Student: The target is a PIN domain-containing protein from Candidatus Thermoplasmatota: MRAVILDTNALMMPYQFGINIERELSRLLGVCRIIVPTAVVEEVEKLSQQDGEVGRAATLGLSIIKKRGFRLMECAHKGDDGVIEAALKVDGAIVTNDKELKQKAKELELSVIYLRGGNRLEMEEELL

The starting binder is a nanobody: EVQLVESGGGVVQPGGSLRLSCAASGFKSDINVMYWYRQAAGIERELIARIVNLGALNYVDSVKGRFTISRDNSENTMYLQMNSLRAEDTGLYYCAKVDLGPDDSTIRKIWGQGTLVTVSS

Predicted complex (target, then binder):
């Protein structure tokens, strides 16, 4: 069973692009464990307090975590490094469109899943 | 100071076996992700095997079924058991380990100096 790690922008995707992230991950990987670092939950909670599209996107992301029972994971590091730490510890793929996080993940031989064309998750697993 | 020391390289005939070791010291993080790479003459260093904290093991297709990565109980020493060796396995074998300490500005792989494997036909 493969693990996937969601960063903040991945949790915003359901609102922003109208995708079902679990359905897309199931299509790519079959049965997988969906993990959200607690620092990412905290960031999305802060964003949910903003007005407008960002606040609505974050609010939906939080609702999905709660209703779907995504696994939370506490890490020593915050931000991008927290996502990297989680992925390294569980051998997880990172779901993100953040260019810098993608590059860091590739340098550490981690798989990346990204949104292409606004409607489809794709996986970059070029070396393993 | 962090260090990785490879050993176990040597000269072997095709079909033979070798066991490489990589001893890690000085690392402070509880992230224990280690890699084996190899570099043949004139070719870029390539990842061949990886072991992560939970013991998940990954191999490149060209070595699957022939090479086995493992770690000792202390998790300070990683091994690569190489069986059914072929001439194309000749190269310099490096271990690498993630160094992700409290200062996140220094995320990097730490490399050993390499150990030479020669498969002579």
């Amino acid at each position: 069973m493969r693990a996937v790690i969601l960063d903040t922008n991945a949790l915003m995707m359901p609102y922003q692009f109208g995708i079902n992230i679990e359905r897309e991950l199931s299509r790519l990987l079959g049965v997988c464990r969906i993990i959200v670092p607690t620092a990412v939950v905290e960031e999305v909670e802060k964003l949910s307090q903003q007005d407008g599209e960002v606040g609505r996107a974050a609010t939906l992301g939080l609702s999905i975590i709660k209703k779907r029972g995504f696994r939370l994971m506490e890490c020593a590091h915050k931000g991008d490094d927290g996502v990297i730490e989680a992925a390294l510890k569980v051998d997880g793929a990172i779901v993100t469109n953040d260019k810098e996080l993608k590059q860091k993940a590739k340098e550490l031989e981690l798989s990346v899943i990204y949104l292409r064309g606004g409607n489809r998750l794709e996986m970059e697993e070029e070396l393993l | 100071e962090v260090q990785l020391v490879e050993s176990g390289g040597g000269v072997v005939q095709p079909g033979g076996s070798l066991r490489l070791s990589c001893a890690a010291s000085g690392f402070k993080s509880d992230i224990n992700v280690m890699y084996w790479y190899r570099q043949a003459a004139g070719i870029e260093r390539e990842l061949i095997a990886r072991i992560v904290n939970l013991g998940a093991l990954n191999y490149v297709d060209s070595v699957k079924g022939r090479f086995t990565i493992s770690r000792d109980n202390s998790e300070n020493t990683m091994y690569l058991q190489m069986n059914s060796l072929r001439a194309e396995d000749t190269g310099l074998y490096y271990c690498a380990k993630v160094d992700l300490g409290p200062d996140d500005s220094t995320i990097r792989k730490i490399w050993g100096q390499g150990t030479l494997v020669t498969v002579s036909s």

How does it sit on the target?

Tutor: Every structure and outcome here is a computed prediction, not an assay result. Numbering runs sequentially along each chain, without an antibody scheme.

The binder's Ile31 and Val33 in CDR1 and Val98 in CDR3 gather around Leu88 on a target helix, while CDR3's Ile107 rests against target Asp81. The target's loop residue Glu109 is surrounded by the binder's Tyr35, Tyr37, Leu47 and Lys109. In CDR2, Arg50 and Val52 meet target Asp91. Each candidate carries swaps in the binder and is compared with the parent sequence, the best design so far.

Student: What happens to affinity when Tyr35Asn is introduced?

Tutor: Predicted affinity falls. Tyr35 hydrogen-bonds to the backbone of target Leu108 and lies against target Glu109, which asparagine only grazes. Binder Arg50 picks up a bond to that backbone, but apparently cannot make up for the missing ring.

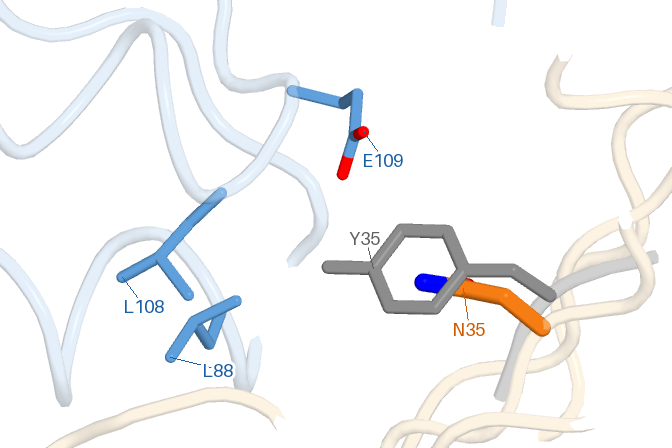
Tyr35Asn near target Leu88, Leu108 and Glu109, with the old side chain gray, the new one orange and target residues blue. These views use one predicted model apiece and draw its polar contacts as dashes; some don't hold up in repeat predictions, and the text doesn't count them.

Student: What's Lys109Phe likely to do to binding?

Tutor: Likely diminish it. This CDR3 lysine forms a salt bridge with target Glu109 and a hydrogen bond to the backbone of target Glu107. Phenylalanine can make neither, and its packing against target Leu108 and Glu109 seems a poor exchange.

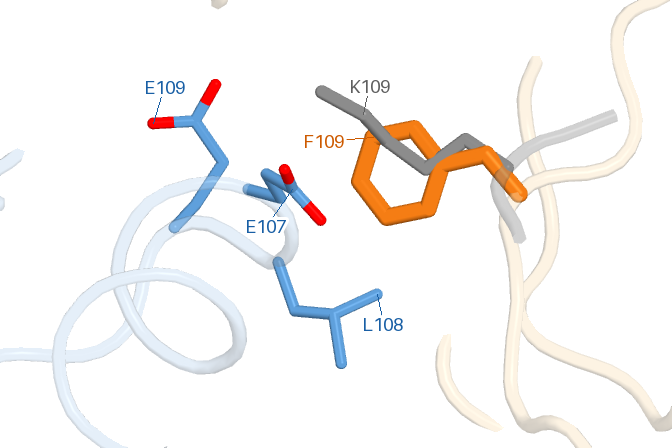
Lys109Phe beside target Glu107, Leu108 and Glu109.

Student: Does Tyr35Lys + Tyr59Phe favour binding or disfavour it?

Tutor: It strongly disfavours it in the prediction, which yields no reliable arrangement of the complex. Tyr59 in CDR2 only brushes target Leu128 in the parent sequence, so losing Tyr35's hydrogen bond and packing is the likelier cause, though the swaps are not separated.

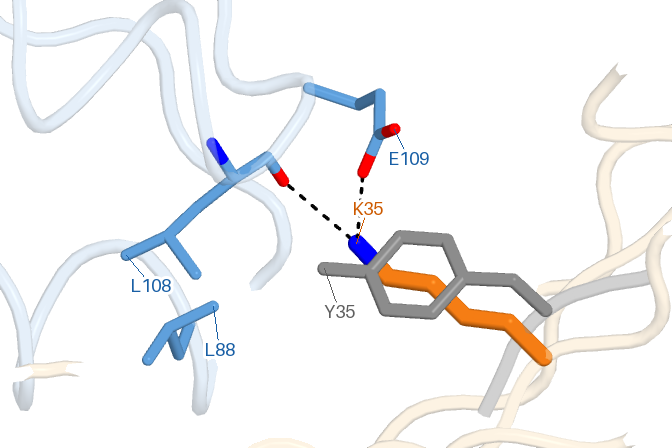
Tyr35Lys with target Leu88, Leu108 and Glu109.

Student: My colleague thinks Tyr35Arg + Arg50Met binds more poorly than the parent sequence. Is that true?

Tutor: Yes, predicted binding is far poorer, and the binder cannot be placed with confidence. Besides Tyr35, the pair removes Arg50, which makes a salt bridge with target Asp91 and bonds to the backbone of target Glu109. Either loss could contribute.

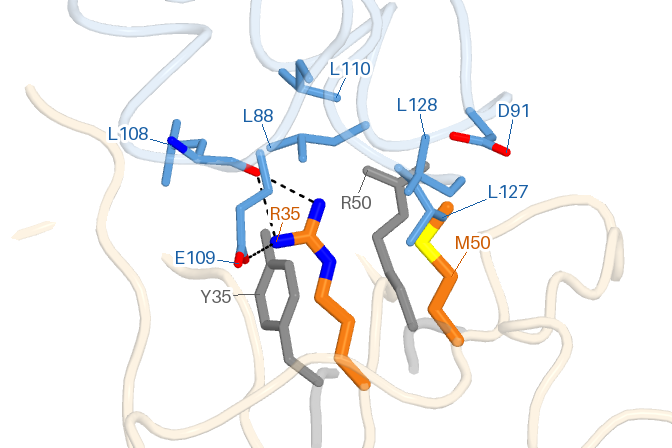
Tyr35Arg + Arg50Met with target Asp91, Leu108, Glu109 and Leu128.

Student: What happens to affinity with Lys28Thr + Leu100Val?

Tutor: Predicted affinity rises, and this becomes the parent sequence. Position 28 in CDR1 has no lasting contact with the target before or after, and position 100 in CDR3 leans on target His77 either way. The contacts don't explain the gain or show which swap supplies it.

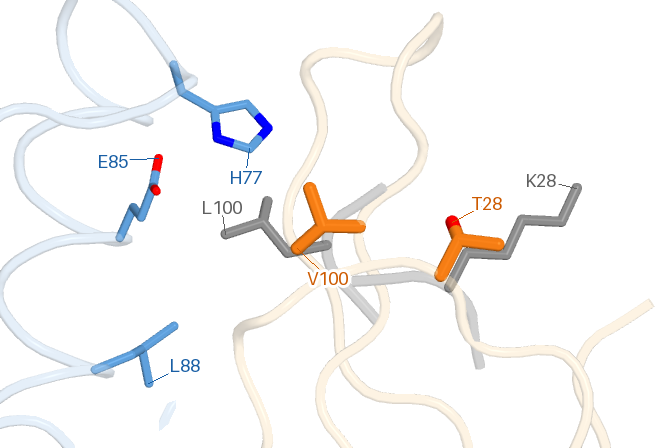
Lys28Thr + Leu100Val with target His77, Glu85 and Leu88.

Student: What's Tyr59Ile likely to do?

Tutor: Likely nothing, so the parent sequence stays. The faint touch on target Leu128 disappears, while the backbone of binder Ile107 gains a hydrogen bond to target Lys104. The ring at position 59 appears dispensable in this setting.

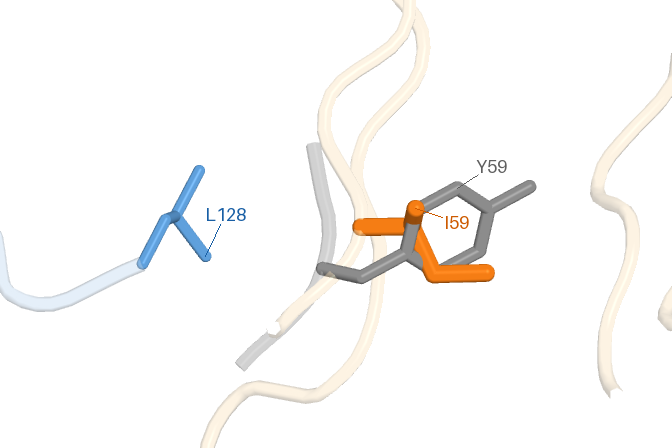
Tyr59Ile near target Leu128.

Student: Does Val33Phe + Ile107Leu favour binding or disfavour it?

Tutor: It is predicted to disfavour it heavily. Phe33 keeps valine's contact with target Leu88 and adds target Leu110. Ile107 fits against the target's Asp81, Ile84 and Glu85; leucine shifts that packing from Asp81 to His77 and adds backbone hydrogen bonds. These contacts don't account for the drop, though extra bulk or altered branching may spoil the fit.

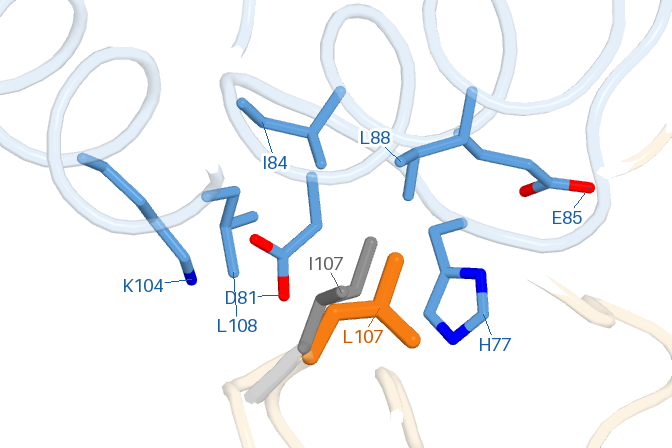
Ile107Leu among target His77, Asp81, Ile84 and Glu85.

Student: Is my colleague right that Tyr59Phe + Val98Phe binds more poorly than the parent sequence?

Tutor: Yes, much more poorly by prediction, with no dependable model of the complex. Val98 sits against target Leu88, where a phenyl ring may have no room. Since position 59 tolerates isoleucine, suspicion falls mainly on Phe98.

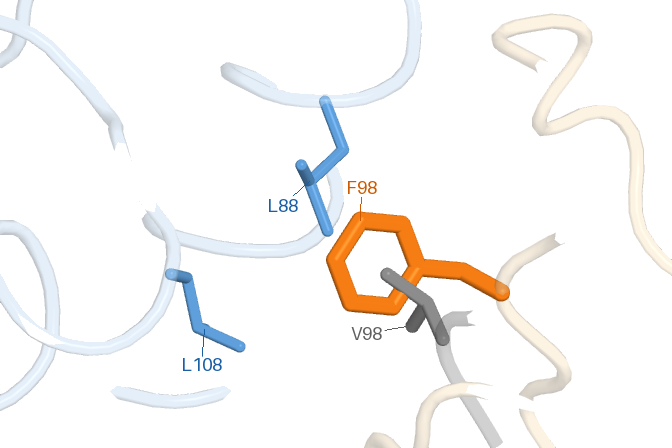
Val98Phe beside target Leu88 and Leu108.

Student: How does affinity respond to Arg50Tyr + Val52Tyr?

Tutor: Computed affinity falls. Tyr52 keeps valine's packing on target Asp91 and adds a hydrogen bond to it. Tyr50, however, loses arginine's salt bridge there and its bond to the target backbone, merely skimming target Glu109 and Glu126. Two large neutral rings may suit this acidic patch less well.

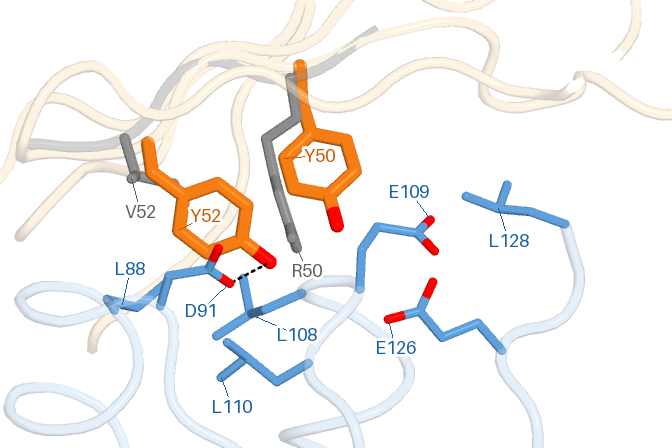
Arg50Tyr + Val52Tyr with target Asp91, Glu109 and Glu126.

Student: What's Val98Thr + Ile107Leu likely to do to binding?

Tutor: Likely diminish it greatly. Thr98 still touches target Leu88, and Leu107 keeps isoleucine's partners while adding target His77 and backbone bonds, so lost contacts are no explanation. Threonine may place a hydroxyl where a nonpolar surface is preferred, or leucine's shape may fit less snugly.

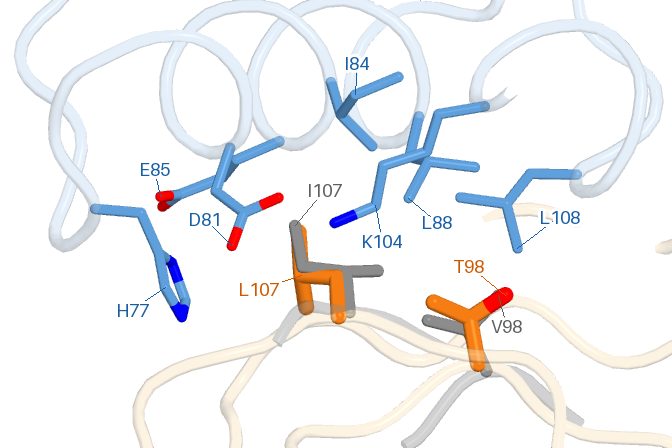
Val98Thr + Ile107Leu with target Asp81, Ile84, Glu85 and Leu88.

Student: Does Asn58Gln favour binding or disfavour it?

Tutor: It favours it in the prediction, and joins the parent sequence. This CDR2 residue trades packing on target Leu128 for a hydrogen bond to target Asp91, plausibly because an extra methylene extends the amide's reach. Elsewhere, binder Ile107 gains a backbone bond to target Lys104, and binder Val100 loses its packing on target His77.

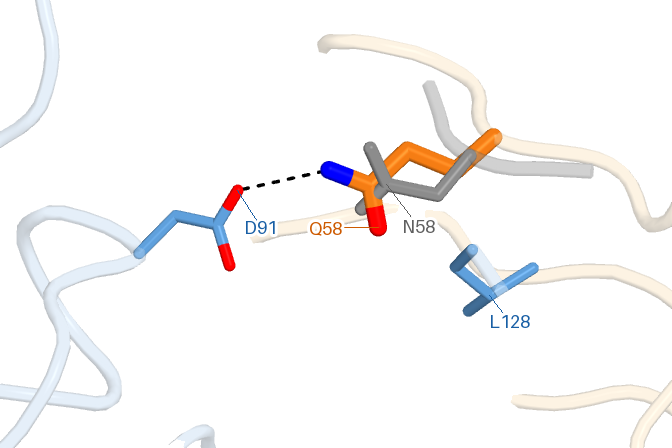
Asn58Gln with target Asp91 and Leu128.

Student: My colleague expects Ile31Phe + Ile107Leu to bind more poorly than this parent sequence. Do you agree?

Tutor: Yes, modelled binding is far weaker. Phe31 touches the same target residues as isoleucine: Glu85, Leu88 and Lys89. Leu107 gives up packing on target Asp81 and the bond to target Lys104, and binder Asp30 loses its salt bridge with target Lys89. Leu107 recurs in poor candidates, but never alone, so its share is uncertain.

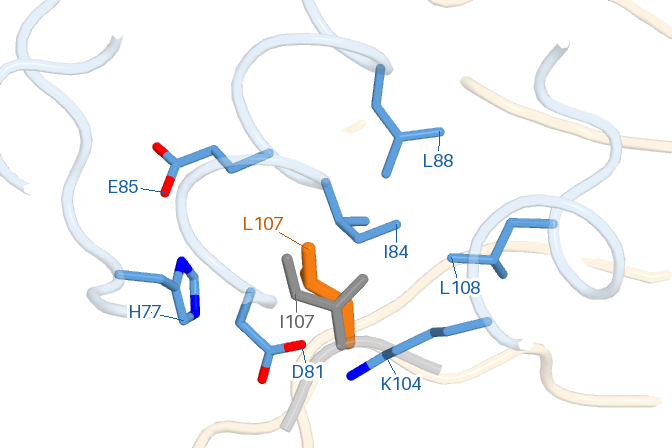
Ile107Leu near target Asp81, Ile84, Glu85 and Lys104.

Student: What happens to affinity with Leu54Asp + Lys109Phe?

Tutor: Predicted affinity falls sharply. Phe109 again forfeits lysine's salt bridge and hydrogen bond, touching only target Leu108. In CDR2, Leu54 grazes target Lys89, whereas aspartate finds no steady partner. Extra negative charge facing a largely acidic site may deepen the loss.

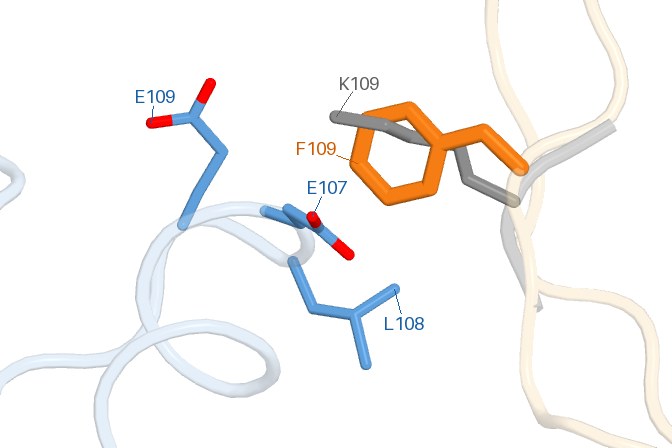
Lys109Phe with target Glu107, Leu108 and Glu109.

Student: What's the likely effect of Ser105Thr + Ile107Val?

Tutor: Binding is expected to diminish greatly. Ser105 in CDR3 bonds through its backbone to target His77, which threonine hardly reaches. Valine, one carbon smaller than isoleucine, loses target Glu85, although it gains a backbone bond to target Asp81. Together they may seat the loop less well.

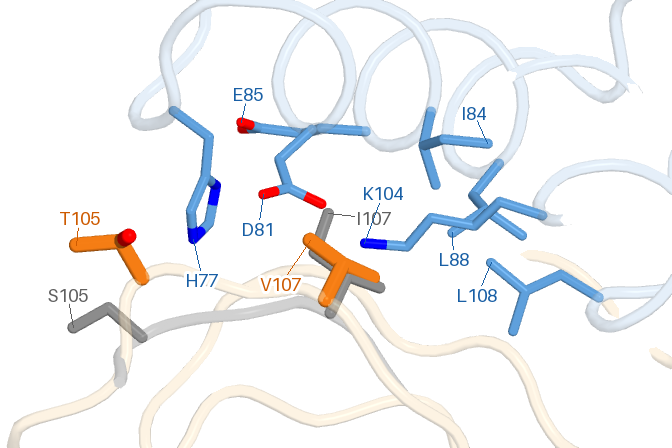
Ser105Thr + Ile107Val with target His77, Asp81, Ile84 and Glu85.

Student: Does Asn53Trp + Ile107Thr favour binding or disfavour it?

Tutor: It strongly disfavours predicted binding. Trp53 in CDR2 lies against target Lys89, as asparagine does. Thr107 hydrogen-bonds to target Asp81, but isoleucine's broad packing shrinks to target Ile84 alone. A small polar residue probably covers this helix poorly, though the tryptophan may also cost something.

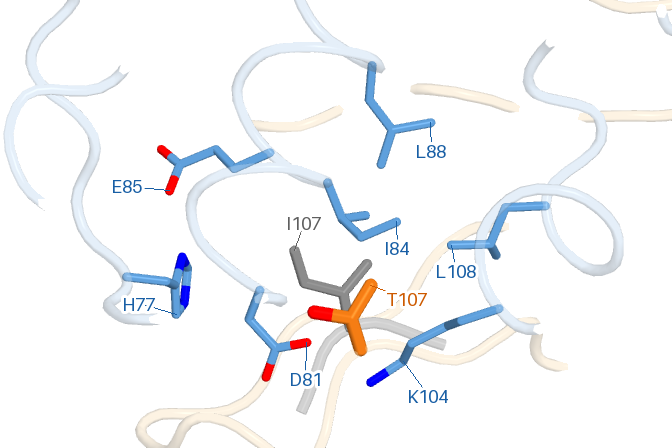
Ile107Thr among target His77, Asp81, Ile84 and Glu85.

Student: Is it true, as my colleague thinks, that Val52Gly + Asp103His binds more poorly than the parent sequence?

Tutor: No, it is predicted to bind more strongly, and both swaps are carried forward. Gly52 gives up most of valine's contact with target Asp91, but the backbones of binder Asn53 and Leu54 now hydrogen-bond to that aspartate, and Leu54 meets target Val90. Removing the side chain may let CDR2 settle closer. In CDR3, His103 rests on target Ala76, where aspartate has no stable contact. Either swap could drive the gain, which comes despite lost salt bridges from binder Asp30 and Arg50.

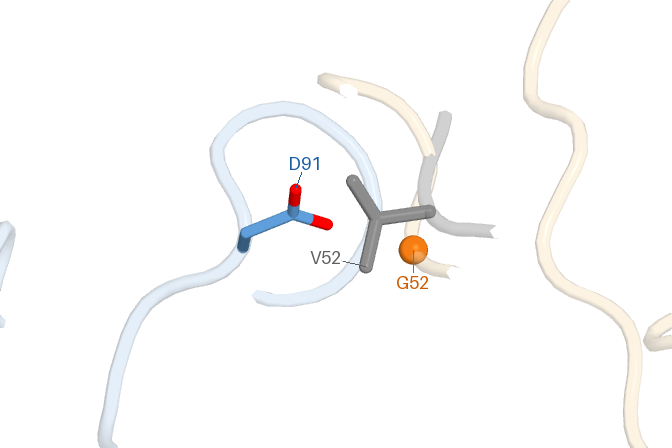
Val52Gly beside target Asp91.

Student: What happens to affinity when Arg108Tyr + Lys109Phe is introduced?

Tutor: Computed affinity falls. Position 108 in CDR3 scarcely meets target Leu108 with either side chain. Phe109 lies against target Leu108 and Glu109 without lysine's polar bonds, the likelier cause given how that swap fares alone.

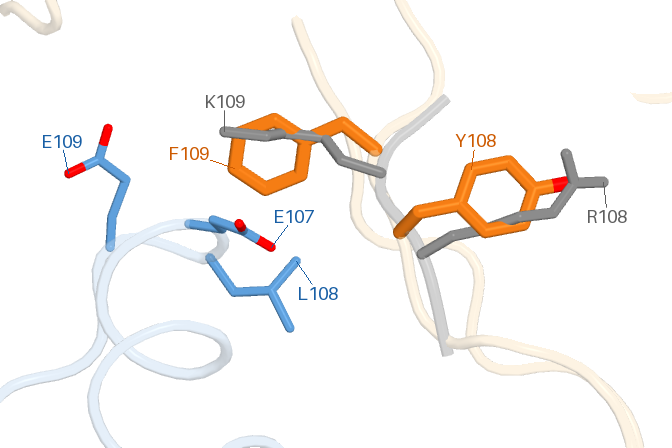
Arg108Tyr + Lys109Phe with target Glu107, Leu108 and Glu109.

Student: What's Ile107Lys likely to do to binding?

Tutor: Likely diminish it severely. Ile107 nestles among target His77, Asp81, Ile84 and Glu85, with backbone bonds to target Asp81 and Lys104. Lysine holds none of these, and binder His103 also leaves target Ala76. Despite the nearby acids, this spot seems to need nonpolar packing more than an opposite charge.

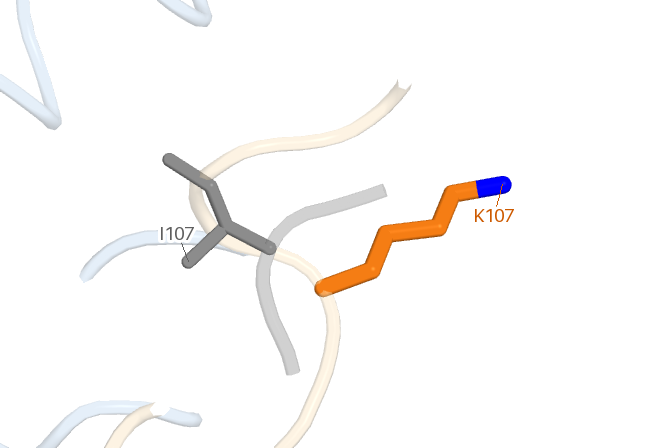
Ile107Lys with the old binder laid onto the new pose and no target residue close enough to be drawn.

Student: Which design comes out best overall?

Tutor: The one carrying Lys28Thr + Val52Gly + Asn58Gln + Leu100Val + Asp103His. It is predicted to bind far better than the start, and its interface is modelled with confidence. Its sequence is: EVQLVESGGGVVQPGGSLRLSCAASGFTSDINVMYWYRQAAGIERELIARIGNLGALQYVDSVKGRFTISRDNSENTMYLQMNSLRAEDTGLYYCAKVDVGPHDSTIRKIWGQGTLVTVSS

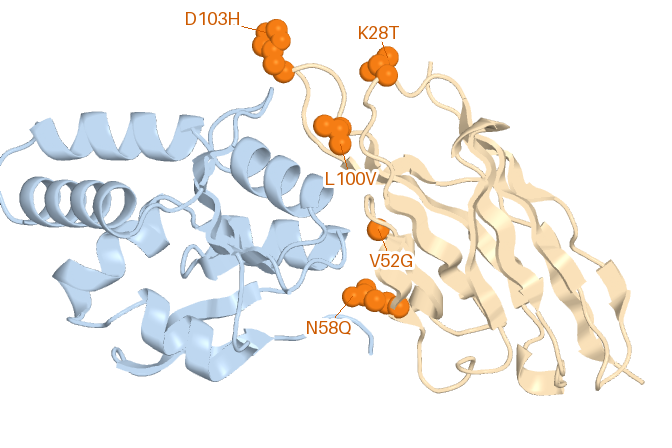
The whole final complex, with the target pale blue, the binder pale orange and side chains that differ from the start as orange spheres.

Student: So what does this target want from a binder?

Tutor: The predictions favour compact nonpolar side chains against its helix: binder Ile31, Val33 and Val98 around target Leu88, and Ile107 beside target Ile84. Around target Glu109 they favour the binder's Tyr35 for packing and a bond to the neighbouring backbone, and Lys109 for a salt bridge, with framework Tyr37 adding a hydrogen bond. The preferred CDR2 has Gly52 and offers its backbone to target Asp91; it also has Gln58, which ends up against target Leu128. CDR3's backbone similarly engages target His77.

They argue against replacing binder Tyr35 or Lys109, or putting lysine at 107. Leucine, valine or threonine at 107, phenylalanine at 31, 33 or 98, and threonine at 98 also look unwise, although that evidence comes only from paired swaps.